# Shaping a minibinder for a bacterial acetyltransferase

The target is [ribosomal protein bS18]-alanine N-acetyltransferase from Pseudomonadota.

Target sequence: MRFIELEAKDLPHVQQIDKAANLTPWTLHNYQQSLEDPNHYLLGLVNDNDELIATCVYSLVMDEAEILQLVVDKNFQGNGYGYLLLKQVCNILSQTATQLFLEVRVGNTTAINLYHKLGFNIVGKRKNYYHVNGKYVDAILMAKTFLTFGDEE

Starting binder: MSEEERERRVLEELRRMREDFKEVVPEEQKDFFNEKMFDLMDELHLRILRGEITVREALRELRERADRYSNDPEGDFERAVDIFRYQLRRVLRR

In silico complex, binder last:
């Protein structure tokens, strides 16, 4: 298992994995925009056979970071790879960010539990944040503060 | 903008954020994240805005409250820090 920085050539495959695994997948255009954004970072997890297992897109603006999209290939789910990839993102961001935020659909208990295990806590909500099957759904806002950076000591 | 106007806007934003949080707060956390805890958070934000305390001093007060009133002091302190710093970014980010 190793981490890689995603490139333009990877994006069609990333999008295919996302579409198969997520209720609210990104489009190829969304991934292309993030790759071109200087504040966005696209990290992948690959196995020893160079198969793309999981991807994470995150942003860092000044000292505030956000998880923008996280996907685990459907065929590799249930093996802790989402945890592994997001833990690496947290390790990277602990050097430069004060807080890391994310949004998660109300009712996505699997994802919420993953984020709790990584030390994220619920801090709020955003009304009607997602549009799913013709309905608006609230998002839970979660945050993790990096105690080795800032004033928490 | 006058200092009084800024403080009123800060308190209004904190109130809105608190209402949103209350809709999604886990049941087991409600005893600690009560009105007295939010009154303390509001006071700490205003004292920071006035230059009376630092963020570090505010977090120390959150630690002391968790130690005194929580059945899970380390967990509730971490939650309080996450909430307080989220609030801080929304109301004092200028």
């Amino acid at each position: 298992m190793r981490f890689i920085e995603l490139e333009a050539k990877d994006l069609p495959h990333v999008q295919q994995i996302d579409k198969a695994a997520n209720l609210t997948p990104w489009t190829l255009h969304n991934y292309q925009q993030s790759l071109e954004d200087p504040n966005h970072y696209l990290l992948g997890l690959v196995n020893d056979n160079d198969e793309l297992i999981a991807t994470c897109v995150y942003s860092l603006v000044m000292d505030e970071a956000e998880i923008l999209q996280l996907v685990v290939d459907k065929n590799f789910q249930g093996n802790g790879y989402g945890y592994l990839l997001l833990k690496q993102v947290c390790n990277i961001l602990s050097q430069t960010a004060t807080q890391l935020f994310l949004e998660v659909r109300v009712g996505n208990t699997t994802a919420i539990n993953l984020y709790h295990k990584l030390g994220f806590n619920i801090v709020g909500k955003r009304k009607n944040y997602y549009h799913v099957n013709g309905k608006y759904v609230d998002a839970i806002l979660m945050a993790k503060t990096f105690l080795t950076f800032g004033d928490e000591e | 903008m006058s200092e009084e106007e800024r403080e009123r806007r800060v308190l209004e934003e904190l109130r809105r954020m608190r209402e949103d949080f209350k809709e999604v707060v886990p049941e087991e956390q409600k005893d600690f994240f009560n009105e007295k805890m939010f009154d303390l958070m509001d006071e700490l934000h205003l004292r920071i805005l006035r230059g009376e305390i630092t963020v570090r001093e505010a977090l120390r007060e959150l630690r002391e409250r968790a130690d005194r009133y929580s059945n899970d002091p380390e967990g509730d302190f971490e939650r309080a820090v996450d909430i307080f710093r989220y609030q801080l970014r929304r109301v004092l980010r200028r």

Every structure and binding effect described here is computed, not measured.

## Helix 5 and the target's strands

Q: What does p.Val24Leu/p.Asp82Glu do to the starting binder, our first reference?

A: It is predicted to weaken binding greatly, and is dropped. In the reference, binder Val24 on helix 1 rests against target Ile122 and Lys125. Binder Asp82 on helix 5 hydrogen-bonds to target Asn121 and Thr145 and nestles against Ala143 and Lys144. The variant cannot be placed reliably on the target. Each mutation adds one carbon, which may spoil a close fit, but their effects cannot be separated.

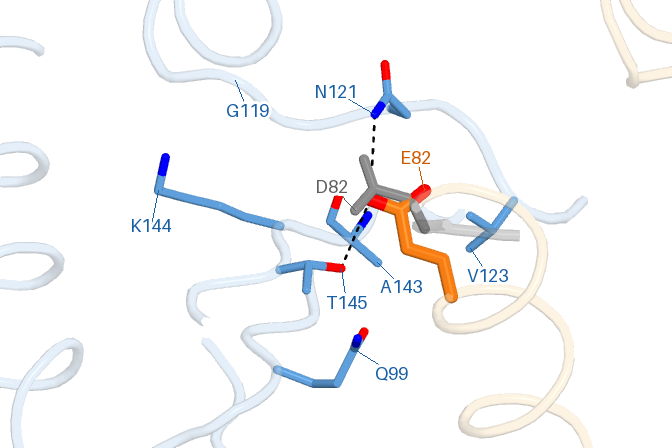
Binder p.Asp82Glu, with the old side chain gray, the new one orange, and target residues including Asn121 and Thr145 blue. Each close-up shows one of several predicted models, with close polar atoms joined by dashes; a bond that most other predictions lack is treated as absent in the text.

Q: How does p.Glu12Arg/p.Arg85Tyr fare?

A: The modelled interface improves, and this becomes the reference. Binder position 12 has no lasting target contact before or after. Binder Arg85 lies against target Thr98 and Gln99 and forms a salt bridge with Glu152, whereas Tyr85 lies against Thr98 and Thr145. Binder Phe21 and Val24 also gain contacts with target Ile122 and Ile140, respectively. An aromatic ring may suit the threonines' methyl groups, though this step does not isolate it.

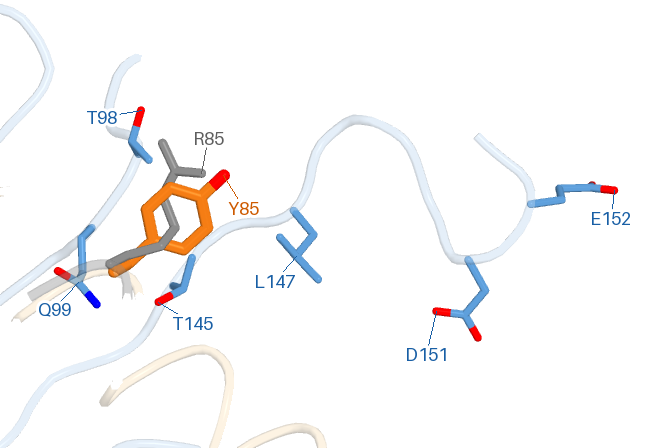
Binder p.Arg85Tyr with target Thr98, Gln99, Thr145 and Glu152.

Q: What follows from p.Arg56His/p.Tyr86Leu?

A: The calculation strongly disfavors the pair, so the reference stays. Binder Arg56 on helix 4 only grazes target Phe149 and Glu153, while binder Tyr86 covers a hydrophobic patch of target Phe101, Val123 and Leu141. No dependable bound arrangement emerges for the variant. Leucine may be too small for that patch, although His56 could contribute.

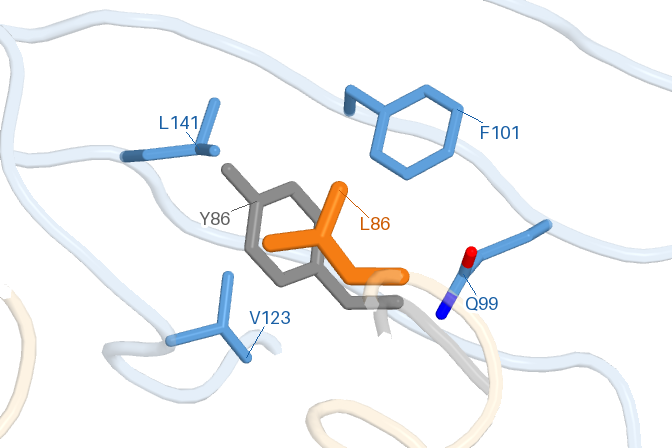
Binder p.Tyr86Leu with target Phe101, Val123 and Leu141.

Q: What happens with p.Asp82Ala alone?

A: The variant is expected to be a much weaker binder and is set aside. Its position on the target is uncertain. Alanine's methyl group cannot reproduce aspartate's hydrogen bonds to target Asn121 and Thr145, suggesting that this polar network anchors the helix.

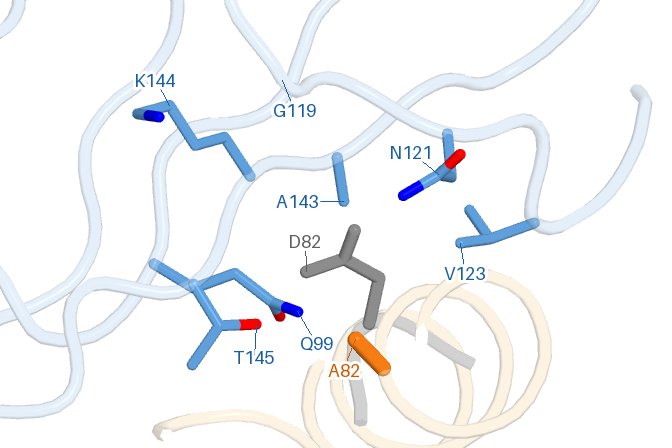
Binder p.Asp82Ala, laid onto the reference's pose, with target Asn121, Ala143 and Thr145.

Q: And p.Tyr86Gln alone?

A: It is predicted to be highly deleterious and is not kept. The model yields no trustworthy complex. Glutamine is polar and flexible, and probably a poor substitute for a broad ring over target Phe101, Val123 and Leu141. This time the loss can be assigned to binder position 86.

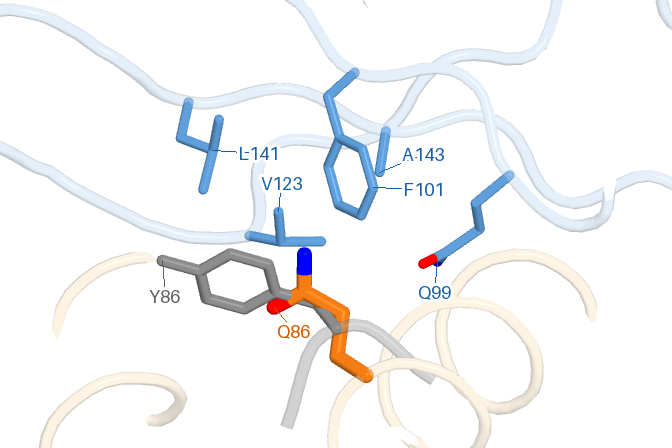
Binder p.Tyr86Gln with target Phe101, Val123, Leu141 and Ala143.

## Helix 1 and the flanks of the site

Q: What is the effect of p.Glu23Trp?

A: The modelled interface deteriorates sharply, and the reference keeps Glu23. That helix 1 glutamate leans on target Lys125 and forms a salt bridge with it. With tryptophan, the binder finds no convincing placement. Losing the charge pair is a plausible cause, as is the added bulk.

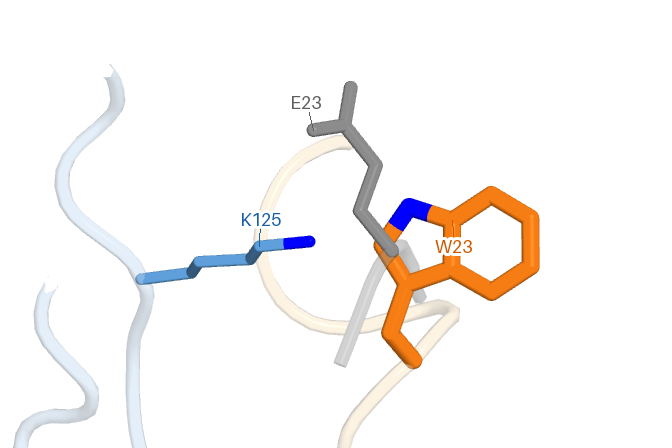
Binder p.Glu23Trp with target Lys125.

Q: How does p.Val81Tyr/p.Arg93Tyr compare with the reference?

A: It is heavily disfavored by the calculation and discarded. Binder Val81 touches target Thr145 and Leu147, and Tyr81 keeps both while reaching Phe149. However, binder Asp82 loses contact with target Ala143. Position 93, in the binder's terminal loop, has no stable contact in either design. The larger ring might disturb the seating of helix 5, but the contacts do not explain so large a loss.

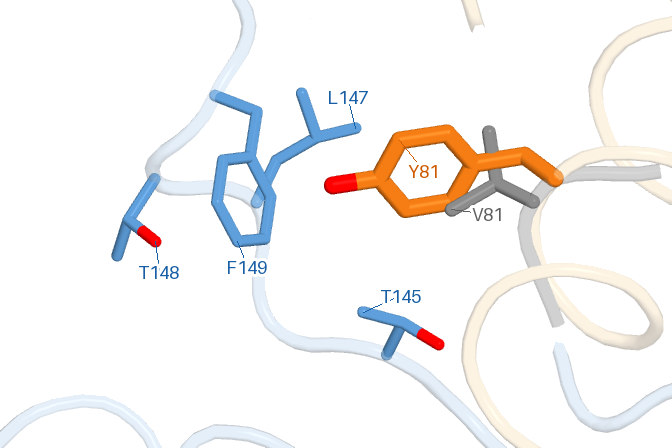
Binder p.Val81Tyr with target Thr145, Leu147 and Phe149.

Q: What does p.Arg79Tyr change?

A: It is predicted to be neutral, and the reference stands. Binder Arg79 touches target Asn121. Tyr79 retains that contact, reaches target Ile122 and hydrogen-bonds to its backbone. Meanwhile, binder Phe21, Val24 and Asp82 lose their respective contacts with target Ile122, Ile140 and Ala143. The gains and losses may cancel.

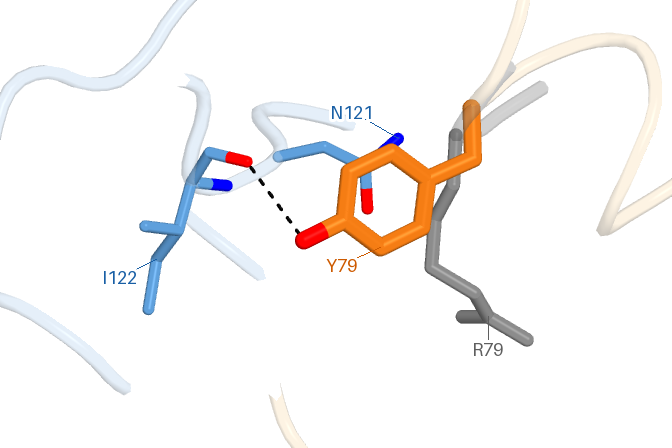
Binder p.Arg79Tyr with target Asn121 and Ile122.

Q: What comes of p.Glu23Trp/p.Tyr86Phe?

A: A far weaker binder is expected, and neither mutation is retained. The modelled complex is too uncertain to read. Tryptophan removes the charge that pairs with target Lys125, while phenylalanine keeps the binder's ring at 86 without its hydroxyl. Since Trp23 alone is already strongly disfavored, this step cannot tell us whether that hydroxyl matters.

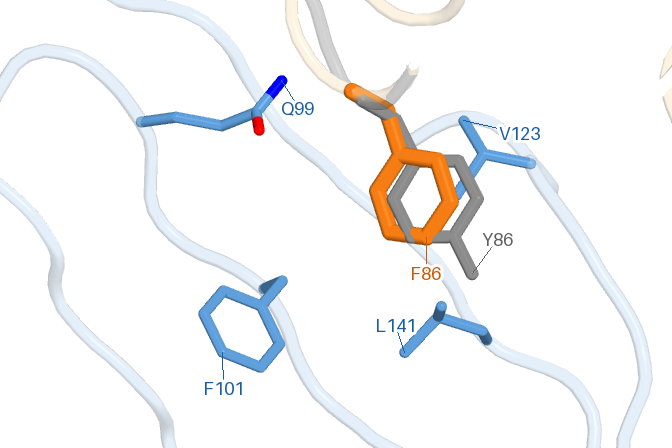
Binder p.Tyr86Phe with target Gln99, Phe101, Val123 and Leu141.

## Along helices 4 and 5

Q: Where does p.Val81Ile/p.Asp82Asn lead?

A: Predicted binding is about unchanged, so the pair is not carried forward. Binder Ile81 meets target Thr145 and Leu147 as valine does. Binder Asn82 preserves the hydrogen bonds to target Asn121 and Thr145 and adds others to the backbone of Gly119 and Ala143. Binder Glu78 and Tyr85 also pick up target Gly119 and Leu147, respectively. Alongside the alanine and glutamate variants, this suggests that length and hydrogen bonding matter more than charge at 82.

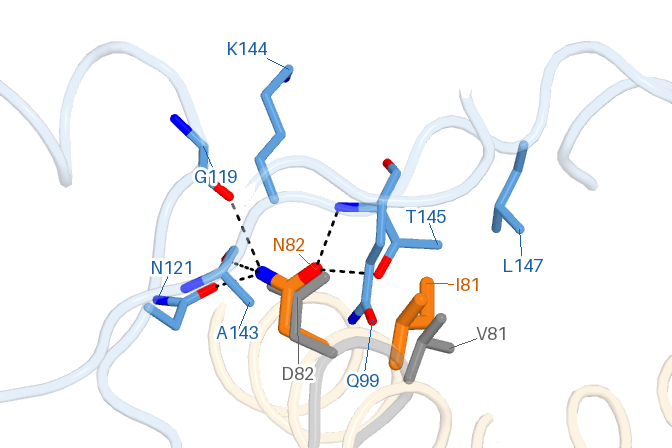
Binder p.Val81Ile/p.Asp82Asn with target Gly119, Asn121, Ala143, Thr145 and Leu147.

Q: What about p.Val55Leu?

A: The calculation finds it neutral, and Val55 stays. Neither side chain at this helix 4 position holds a contact with the target. Binder Asp82 and Tyr85 lose their respective packing against target Ala143 and Thr145, apparently at little cost.

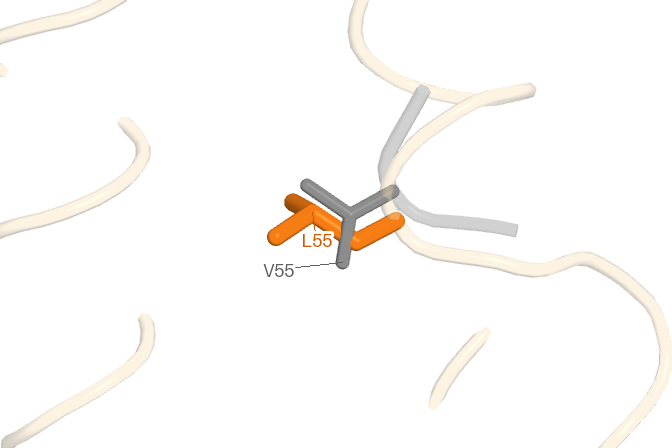
Binder p.Val55Leu, with no target residue near enough to draw.

Q: How does the interface respond to p.Ile83Leu?

A: The mutation is predicted to strengthen binding and joins the reference. Both residues sit against target Val123, and binder Val24 loses its contact with target Ile140, so the contacts do not explain the gain. Leucine generally suits a helix better than beta-branched isoleucine, which may help here.

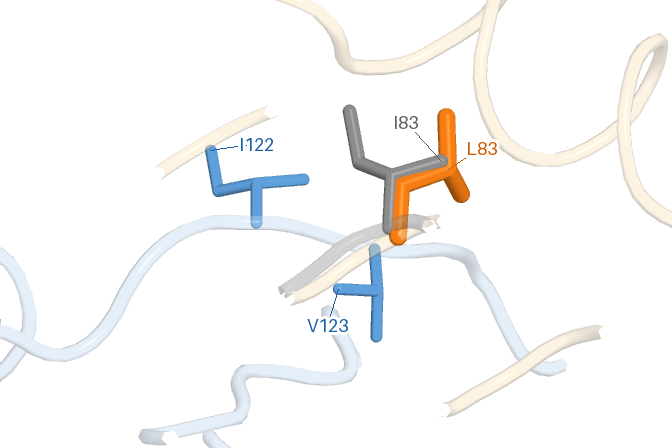
Binder p.Ile83Leu with target Ile122 and Val123.

Q: What does p.Arg89Phe do?

A: It is predicted to be beneficial, giving a new reference. Binder Arg89 forms salt bridges with target Asp63 and Glu64. Phe89 instead lies across both and extends to target Thr98 and Gln99. Binder Arg93 now pairs with target Asp63, and the backbone of binder Tyr86 hydrogen-bonds to target Gln99. The ring seems to provide broader packing while a nearby arginine takes over some of the charge pairing.

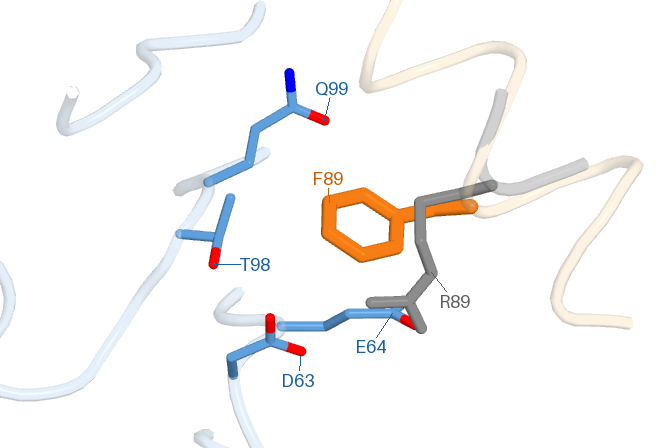
Binder p.Arg89Phe with target Asp63, Glu64, Thr98 and Gln99.

## Around target Lys125 and Leu147

Q: What is the result of p.Glu23Pro?

A: It is predicted to weaken binding and is left out. Binder Pro23 gives up glutamate's packing and salt bridge with target Lys125, and binder Phe21 and Pro26 lose touch with target Ile122. Binder Asp20 trades its packing against Lys125 for a hydrogen bond between their backbones. New salt bridges from binder Arg90 to target Glu66 and binder Arg94 to target Glu64 apparently do not compensate. Besides removing a charge, proline may distort helix 1.

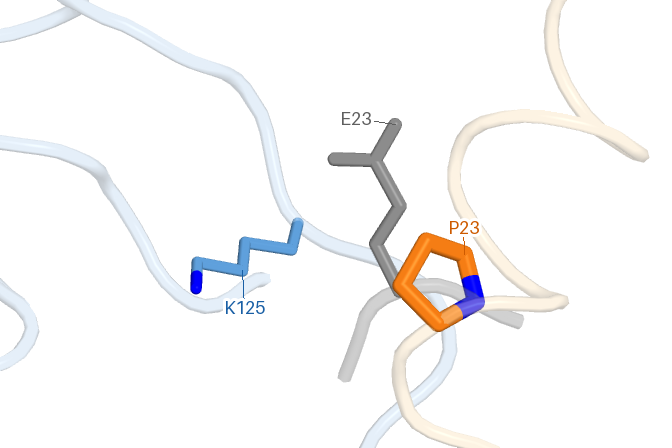
Binder p.Glu23Pro with target Lys125.

Q: How does p.Glu23Asp/p.Val81Tyr turn out?

A: The modelled interface deteriorates greatly, leaving the reference unchanged. Binder Asp23 keeps the salt bridge with target Lys125, although binder Pro26 loses target Ile122. Binder Tyr81 touches target Thr145 and Phe149, and replaces valine's packing against Leu147 with a hydrogen bond to that residue's backbone. Both variants containing Tyr81 are strongly disfavored, which casts suspicion on its bulk, but neither isolates it.

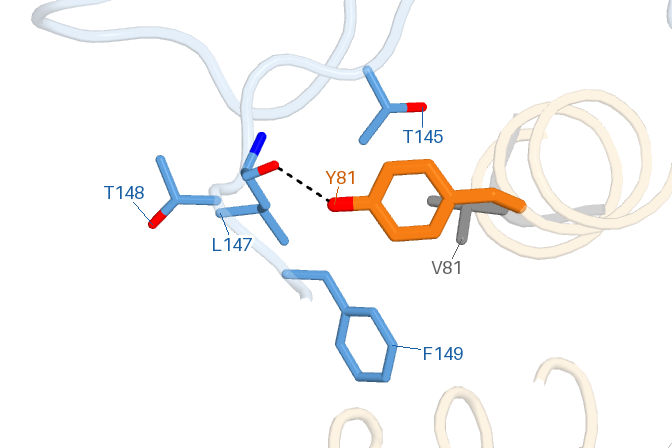
Binder p.Val81Tyr with target Thr145, Leu147 and Phe149.

## The whole interface

The best design carries p.Glu12Arg/p.Ile83Leu/p.Arg85Tyr/p.Arg89Phe and is expected to be a far stronger binder than the start, with a confidently modelled interface.

Final binder: MSEEERERRVLRELRRMREDFKEVVPEEQKDFFNEKMFDLMDELHLRILRGEITVREALRELRERADRYSNDPEGDFERAVDLFYYQLFRVLRR

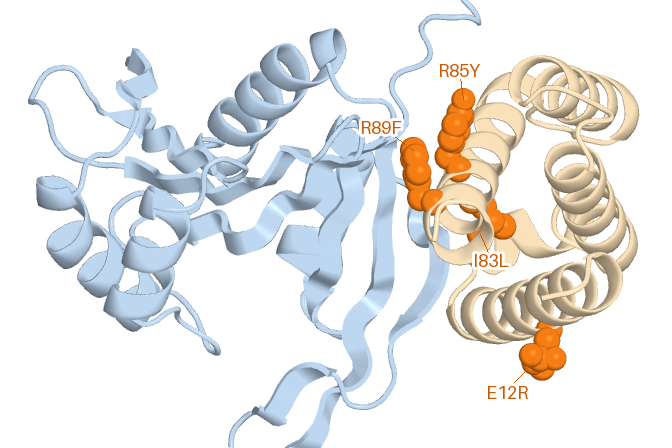
The final complex, with the target pale blue, the binder pale orange and side chains that differ from the start as orange spheres.

The predictions favor a binder that lays helix 5 across the target's strands. At its center, binder position 82 calls for a short hydrogen-bonding side chain facing target Asn121 and Thr145: aspartate, or asparagine, which is tolerated alongside Ile81. At binder position 86, tyrosine is favored over the patch of target Phe101, Val123 and Leu141.

Around these anchors, the calculation prefers binder Leu83 against target Val123, and binder Phe89 across target Asp63, Glu64, Thr98 and Gln99, with binder Arg90 and Arg93 pairing with the acids. Binder Tyr85, tested with Arg12, appears to suit target Thr98 and Thr145. Helix 1 adds support through binder Phe21 and Val24 against target Ile122, and the salt bridge from binder Glu23 to target Lys125.

In the binder, the predictions argue against alanine at 82, glutamine at 86, and tryptophan or proline at 23. Glu82, Leu86 and Tyr81 are also suspect, though seen only in paired mutations, so compact valine or isoleucine is the safer choice at 81.